# Side-chain replacements in a minibinder against a Curtobacterium DUF3168 protein

The target was a DUF3168 domain-containing protein from Curtobacterium, and the sequence used may represent one domain of it. The site combined a helical surface with an adjoining strand and nearby loops. The starting design, an 86-residue minibinder, met it through its first and third helices.

Target sequence: MSPRTERAQQIADLIDNAVRTDGLDGVLVTINGLEVPQGAPDGAVIILPPRLTFPTYHQTEATWELLVTAGPVDNHIVAWDRIDSIVAAIAPGLDVTVAEPASFAPNAGPPLSAYLLTYTDPE

Starting binder sequence: SEKKEKAKYFLRQAAEAKRKLRESLKLADKGDLEGAEKLLKEQKESIEKLEKLRDPDSDYQRMVIDEIKMKFEKYAETVKKIKESQ

Predicted structure:
């Protein structure tokens, strides 16, 4: 398994432990957005492939993007409350540098509210 | 509860340690190797403090410390390489 793939799993395990420690039951942490249940009623964190940068020839940095999403689709305030709880659970244990409003396009159903979190990690 | 407040304090200290690790690499990139090495030395002390603060029954806090230790080693190696290239 490549170092980058191993790192993605480590990040997923850290996030899963963070949400469980905060008592957020049912949050799905996955690298595969197709696994997200319709409407994301308990929320999900999707780990996207990282953007790579090479600040020096000695070093690679991976910028991980984490998509935090939750339903319901028809009440943005309720969705934001769940998303905000998930973000609050995971951000202190990670070096999240940016959180931007976003949407998640599930395989079935309308788009969901989301935040896109950015986490830069040296490789 | 007291456990919750201790966990919050642990996470605040961990976040500060990570912020200073990032700052050390920025200083080294700007050529301030003395400042970078000073921050790295402070982070070694912060890791020791975090070990004393952590809840021994918390897998999450153990993982957080392991993350900081890994970053410390990578950043210290990167600062060393920058120093050798100058």
């Amino acid at each position: 398994m490549s170092p980058r793939t191993e790192r993605a799993q480590q990040i997923a395990d850290l996030i899963d432990n963070a949400v469980r420690t905060d008592g957020l039951d049912g949050v799905l942490v996955t690298i595969n957005g197709l696994e997200v249940p319709q409407g994301a009623p308990d929320g999900a964190v999707i780990i996207l492939p990282p953007r790579l940068t090479f600040p020096t020839y000695h070093q690679t940095e991976a910028t991980w993007e984490l998509l935090v999403t939750a339903g319901p689709v028809d009440n943005h305030i309720v969705a934001w409350d769940r998303i905000d709880s998930i973000v609050a659970a995971i951000a202190p244990g990670l070096d999240v540098t940016v959180a931007e409003p976003a949407s998640f396009a599930p395989n079935a159903g309308p788009p969901l509210s989301a935040y896109l979190l950015t986490y830069t990690d040296p490789e | 509860s007291e456990k919750k407040e201790k966990a919050k304090y642990f996470l605040r200290q961990a976040a500060e340690a990570k912020r200073k690790l990032r700052e050390s690499l920025k200083l080294a990139d700007k050529g301030d190797l003395e400042g970078a090495e000073k921050l790295l030395k402070e982070q070694k002390e912060s890791i020791e403090k975090l070990e004393k603060l952590r809840d021994p029954d918390s897998d999450y806090q153990r993982m957080v410390i392991d993350e900081i230790k890994m970053k410390f080693e990578k950043y210290a190696e990167t600062v060393k390489k920058i120093k050798e290239s100058q």

All structures were models, and every effect on binding was computed from them rather than measured. Each candidate was compared with the parent sequence, meaning the best design up to that point. All replacements were made in the binder.

## 1. L25->V, Y60->S and M63->L

In helix 3, Y60 lay against target L14, N17, A18 and T21 and hydrogen-bonded to the backbone of G93. Nearby, M63 covered target D13, L14 and N17, while L25 in helix 1 only grazed target Q59. The candidate was predicted to bind far worse, and no reliable complex emerged. Serine could not cover the surface that the tyrosine ring had occupied, a plausible cause.

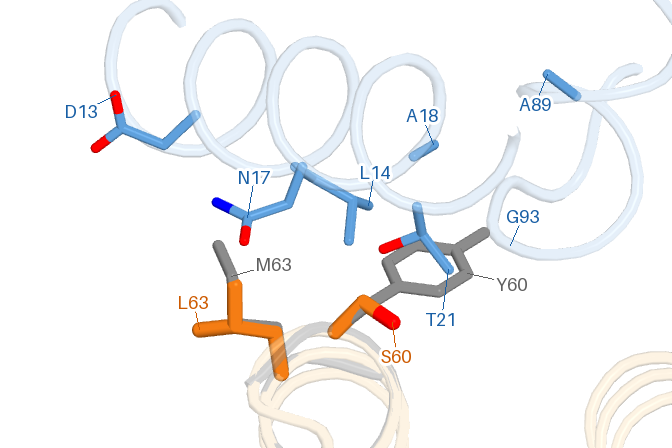
Y60->S and M63->L laid onto the parent's pose near target L14, N17 and G93, with old side chains gray, new ones orange and target residues blue. Throughout, dashed lines are the polar contacts of just the one model drawn; the text counts only contacts that most of the models share.

## 2. L11->Y, R22->K and Y60->L

In helix 1, L11 rested on target P92 and R22 formed a salt bridge with target D95; Y60 spanned the helical surface. Replacing all three was predicted to be strongly deleterious, leaving the binding mode unresolved. Leucine kept position 60 hydrophobic but lacked the ring and hydroxyl, and the bulkier Y11 may also have fitted poorly.

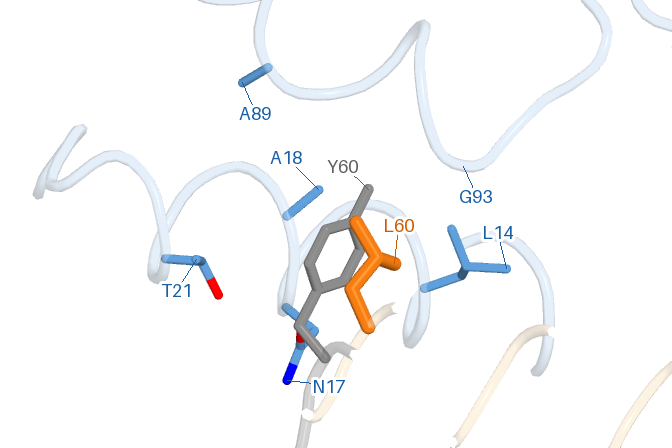
Y60->L with target L14, N17, A18, T21 and G93.

## 3. L25->K, D59->G and E67->R

Binder L25 and D59 had marginal contact with target Q59 and N17, respectively, whereas E67 paired with target R7 and touched L14. Predicted binding was much worse, with no dependable placement. Arginine probably turned an attraction to R7 into a repulsion, and glycine may have loosened helix 3.

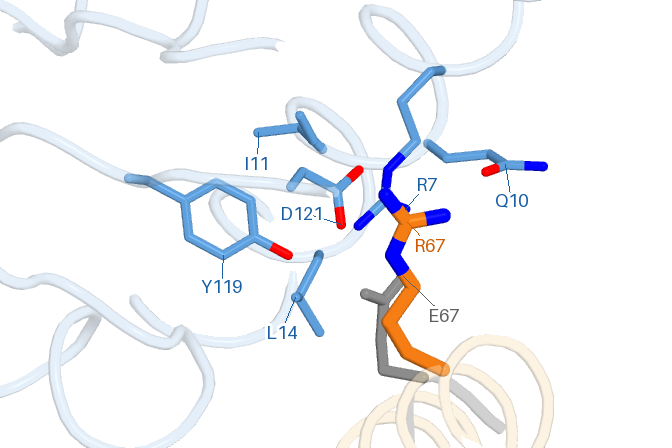
E67->R superimposed on the parent's pose near target R7, Q10 and L14.

## 4. Y60->N, M70->Q and K81->E

This candidate altered Y60, on the target's helical surface, along with two peripheral residues: M70 brushed target R7 and D121, and K81 brushed H58. It was predicted to bind far worse and could not be positioned with confidence. Asparagine can form hydrogen bonds, but was probably too short and polar to substitute for a ring against target L14 and A18.

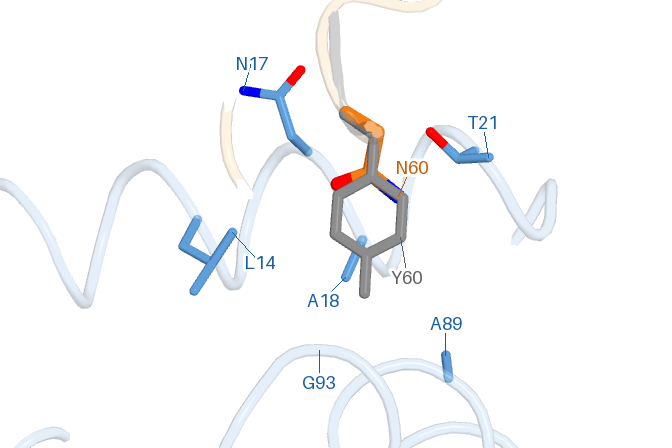
Y60->N laid onto the parent's pose beside target L14, N17 and A18.

## 5. Y60->V, V64->L and K71->N

Binder V64, a helical turn from Y60, lightly touched target L14 and G93. K71 made a salt bridge with target D95 and leaned on Y119. The combination was predicted to be highly deleterious, and the model of the complex was uncertain. A larger residue at 64 apparently could not compensate for losing the ring at 60 and the charge at 71.

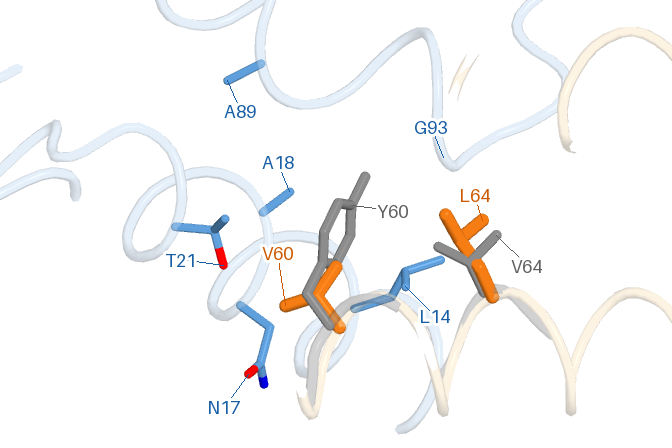
Y60->V and V64->L overlaid on the parent's pose near target L14, A18 and G93.

## 6. E67->Q, K74->R and Y75->F

Binder E67 was paired with target R7, K74 hydrogen-bonded to the backbone of target P122 and touched E123, and Y75 lay against P122. Although conservative, these replacements were predicted to make binding much worse, and no trustworthy arrangement was found. Glutamine has the shape of glutamate without its charge, so the lost pairing with R7 was one possible explanation.

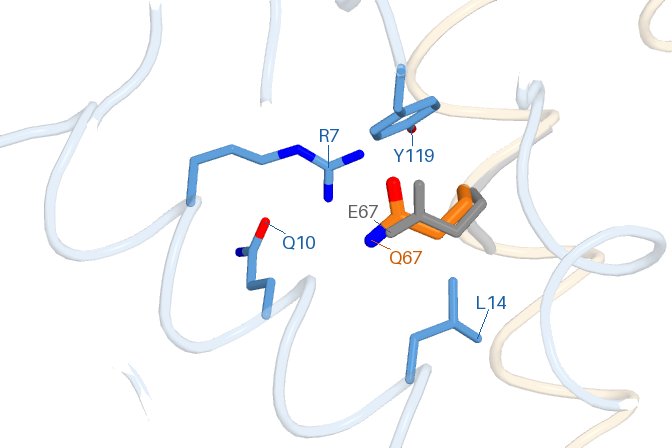
E67->Q placed in the parent's pose with target R7, Q10, L14 and Y119.

## 7. Y60->M and Y75->L

Both interface tyrosines were exchanged, Y60 from the surface around target L14 and Y75 from beside target P122. The predicted effect was strongly deleterious, with no settled binding mode. Aliphatic side chains may have matched these surfaces less well than flat rings, although the two losses could not be separated.

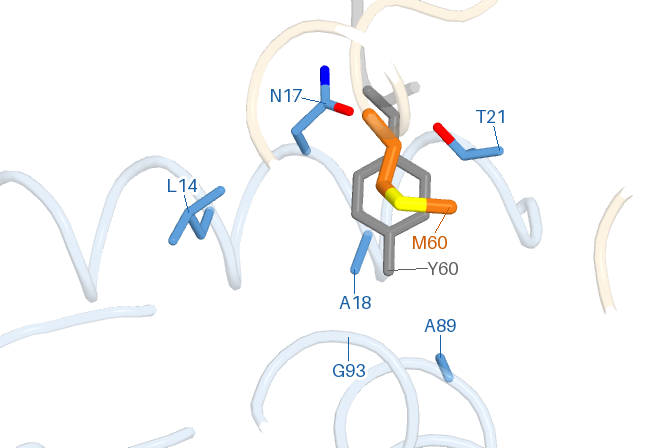
Y60->M among target L14, N17, A18 and T21.

## 8. L11->N, K18->E and Y60->K

Binder L11 touched target P92, K18 lay against target D95 and hydrogen-bonded to the G93 backbone, and Y60 covered the adjacent helix. Far worse binding was predicted, and the partners had no convincing fit. Each replacement had a possible cost: polar groups at 11 and 60 met nonpolar surface, and E18 would bring negative charge toward D95.

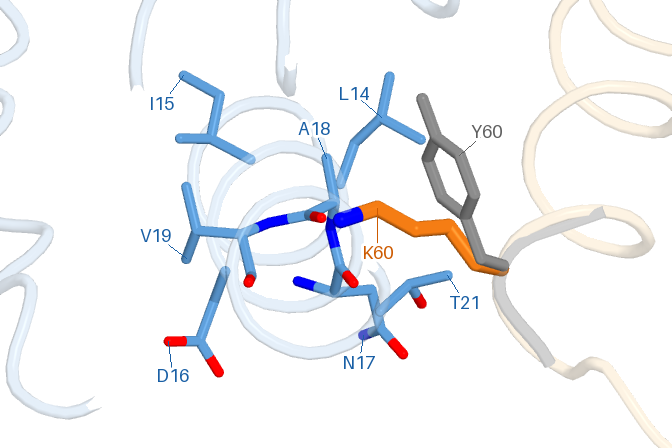
Y60->K laid onto the parent's pose near target L14, N17 and A18.

## 9. K71->E and S85->P

Binder K71 was paired with target D95, and S85, near the end of helix 3, skimmed target H58. This pair was predicted to be severely deleterious and yielded no reliable complex. Glutamate was probably repelled by target D95 and D121, while proline may have disturbed the end of the helix.

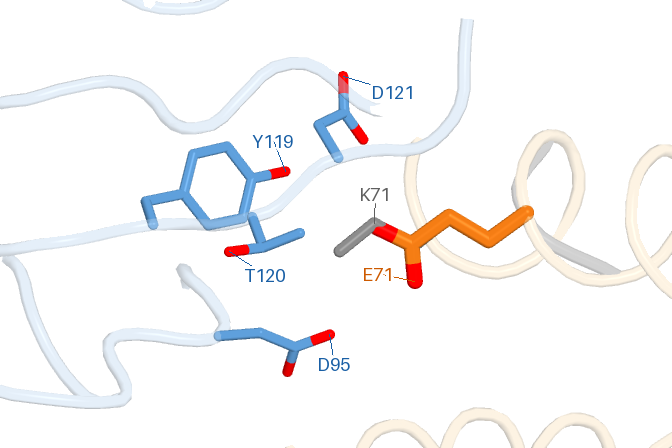
K71->E superimposed on the parent's pose near target D95, Y119 and D121.

## 10. M63->L, E67->D and T78->V

All three sites lay in helix 3: M63 against target D13, L14 and N17, E67 paired with target R7, and T78 at the fringe of target Q59. The candidate was predicted to bind better and became the parent sequence.

L63 preserved the methionine's contacts, D67 kept the salt bridge despite lying near the like-charged target D121, and V78 settled against Q59. Binder K71 switched its salt bridge from target D95 to D121, gaining contact with P122 but approaching R7. Similar chemistry in more compact side chains may have improved the fit, though no single replacement could be credited.

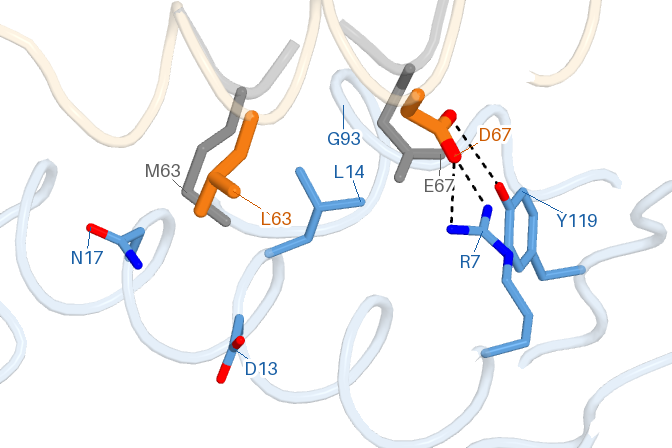
M63->L and E67->D with target R7, D13, L14 and N17.

## 11. K18->R, Y60->F and K74->E

In the new parent sequence, K18 still bonded to the backbone of target G93, Y60 covered target L14, N17, A18 and T21, and K74 touched target E123. The replacements were predicted to be strongly deleterious, leaving the binder without a secure position. E74 may have been repelled by E123, or arginine may have fitted poorly at G93.

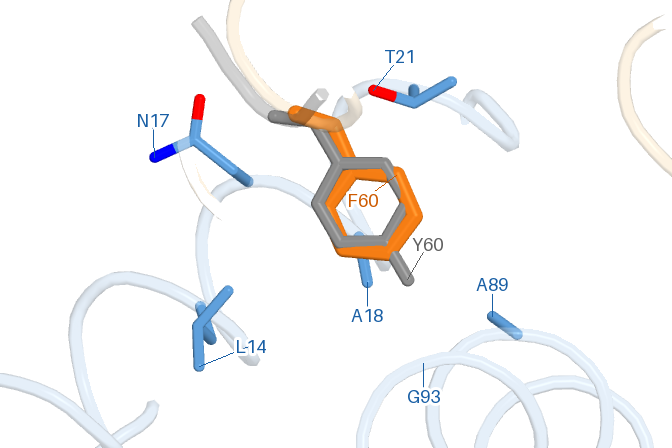
Y60->F beside target L14, N17, A18 and T21.

## 12. Y60->F and K71->N

Binder Y60 lay on the helical surface, while K71 paired with target D121, hydrogen-bonded to Y119, touched P122 and sat near R7. Binding was predicted to be far worse, again without a credible complex. Phenylalanine removed only a hydroxyl, and Y60 showed no steady hydrogen bond in this parent, so the contacts offered no clear explanation at that position.

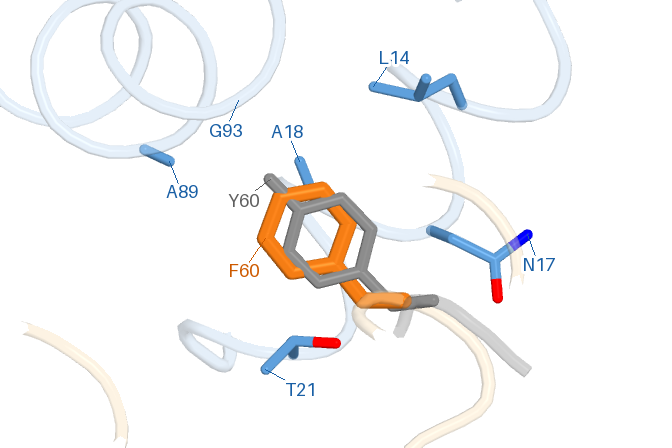
Y60->F with target L14, A18, A89 and G93.

## 13. K71->N and Y75->F

Here K71, the partner of target D121, was replaced together with Y75, which rested on target P122. The candidate was predicted to bind worse. N71 retained only a hydrogen bond to D121, F75 stayed on P122, and binder M70 gained contact with target Q10. Reduced coverage of the strand may have been responsible. Since K71->N was shared with candidate 12, the larger loss there pointed tentatively to Y60->F.

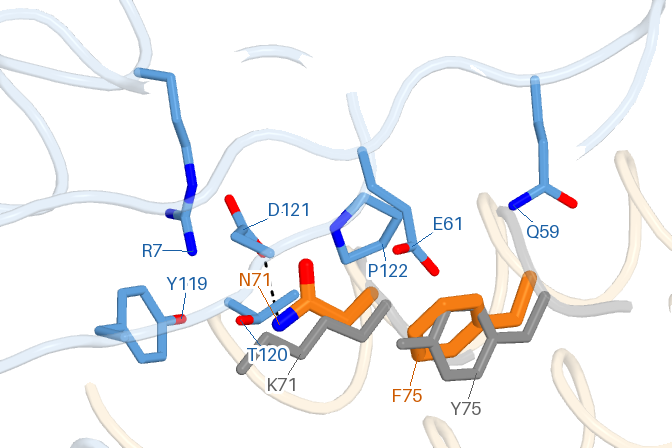
K71->N and Y75->F near target Y119, D121 and P122.

## 14. R22->E, D67->R and Y75->F

Binder R22 and D67 formed salt bridges with target D95 and R7, respectively, and Y75 met target P122. A large deleterious effect was predicted, and no dependable pose remained. Both charge reversals would set like charges face to face, the most likely explanation.

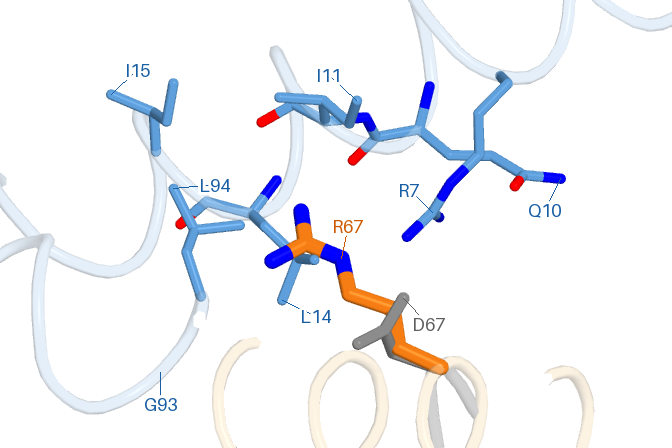
D67->R overlaid on the parent's pose near target R7, Q10 and L14.

## 15. A15->V, D66->A and K71->L

Neither A15 in helix 1 nor D66 in helix 3 had a steady contact, whereas K71 engaged target Y119, D121 and P122 close to R7. Together the replacements were predicted to be highly beneficial, and the candidate became the parent sequence.

V15 reached target P92 and D95, and binder R19 gained a salt bridge with D95. L71 lay against target D121 and P122, while A66 remained off the interface. Leucine may have covered the strand better than asparagine while avoiding the repulsion between lysine and R7. Added contact from helix 1 and the helix-forming tendency of alanine could also have contributed.

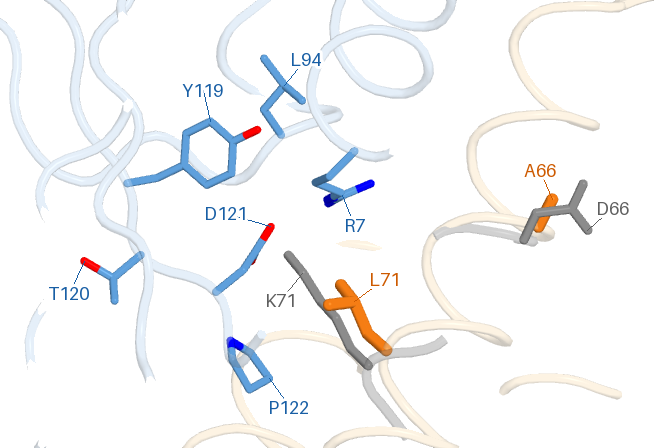
K71->L and D66->A with target R7, Y119, D121 and P122.

## 16. V64->A, Y75->R and K81->L

Along helix 3, V64 grazed target L14, Y75 rested on P122 and K81 touched H58. This candidate was predicted to bind much worse, and its placement was unreliable. Losing the ring against proline was a plausible cause, although the smaller A64 might also have left a gap.

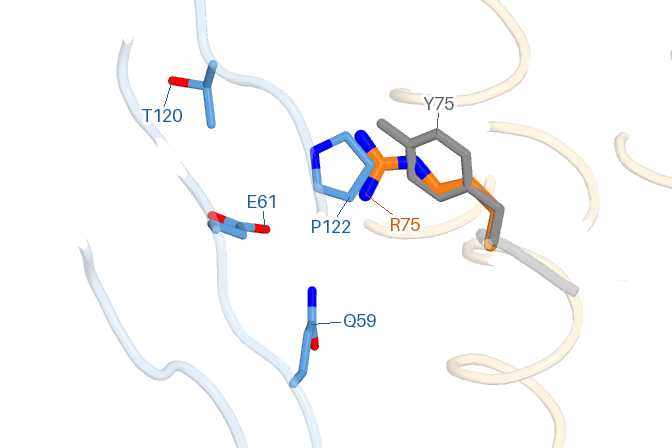
Y75->R near target Q59, E61, T120 and P122.

## 17. D29->K and L33->F

Binder D29 in helix 1 made only glancing contact with target Q59, and L33 in helix 2 had no steady partner. The pair was predicted to be beneficial and was carried forward.

K29 formed a salt bridge with target E61, while F33 stayed clear of the target. Binder R22 gained hydrogen bonds to the backbone of target L94 and D95, and K18 gained contact with D95. Exchanging an acid for a base beside E61 was the likelier source of the gain, though it was not tested alone.

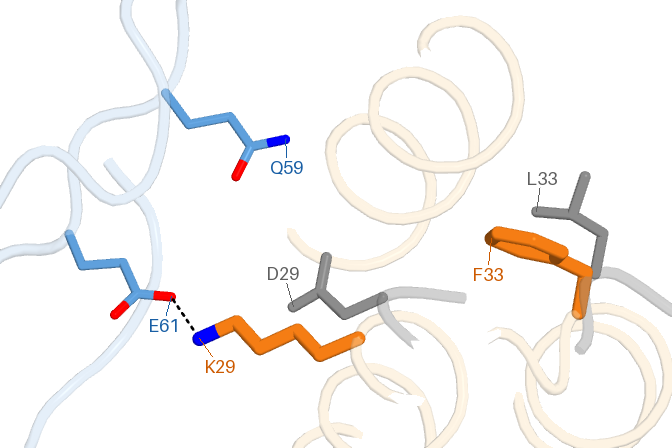
D29->K and L33->F with target Q59 and E61.

## 18. L63->K and Y75->R

Binder L63 covered target D13, L14 and N17. Y75 now lay against both target D121 and P122 and hydrogen-bonded to D121. The prediction was for far worse binding. K63 kept contact only with N17, and R75 only with P122, while binder R22 lost its backbone hydrogen bonds and a salt bridge with target D121. Despite the nearby acids, these positions appeared to need nonpolar or aromatic coverage more than positive charge.

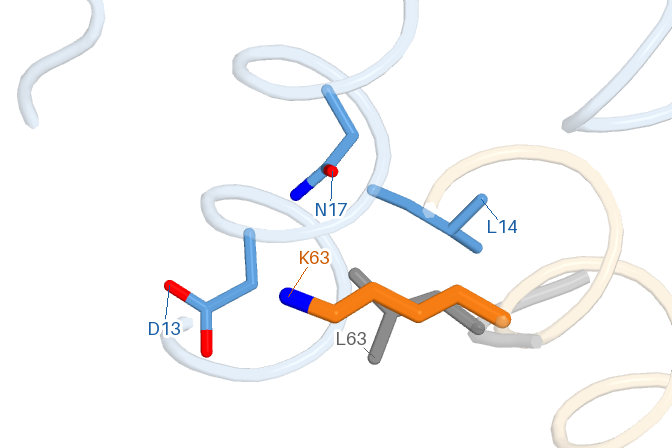
L63->K beside target D13, L14 and N17.

## The final design and the preferences of the site

Candidate 17 was the best overall, with a confidently modelled interface and far better predicted binding than the starting design. It carried A15->V, D29->K, L33->F, M63->L, D66->A, E67->D, K71->L and T78->V.

Final binder sequence: SEKKEKAKYFLRQAVEAKRKLRESLKLAKKGDFEGAEKLLKEQKESIEKLEKLRDPDSDYQRLVIADIKMLFEKYAEVVKKIKESQ

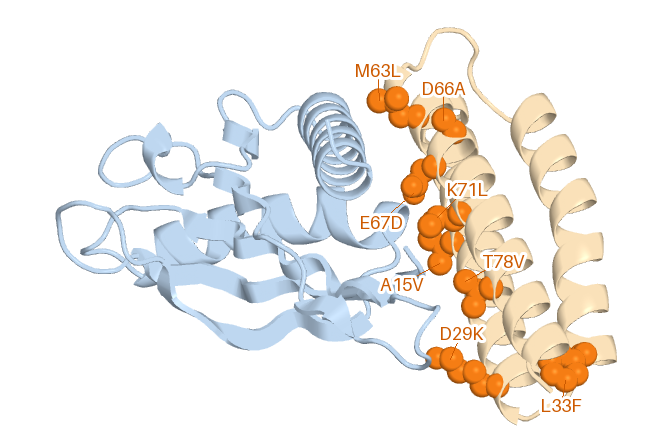
The final complex, with the target pale blue, the binder pale orange and side chains that differ from the start shown as orange spheres.

Because replacements were always combined, preferences at individual positions remained inferences. On helix 3, the predictions favored tyrosine at 60 and leucine at 63 over target L14 and N17, with an acid at 67 facing target R7. Every candidate that replaced Y60, even with phenylalanine, was predicted to bind far worse. Against the strand bearing target D121 and P122, they favored leucine at 71, tyrosine at 75 and valine at 78.

On helix 1, the predictions favored aliphatic residues at 11 and 15 against target P92, and basic residues toward the target's acids: K18, R19 and R22 around D95, and K29 opposite E61. They argued against removing either tyrosine, neutralizing or reversing the charge at 67, placing acids at 18, 22, 71 or 74, and introducing long basic side chains at 63 or 75.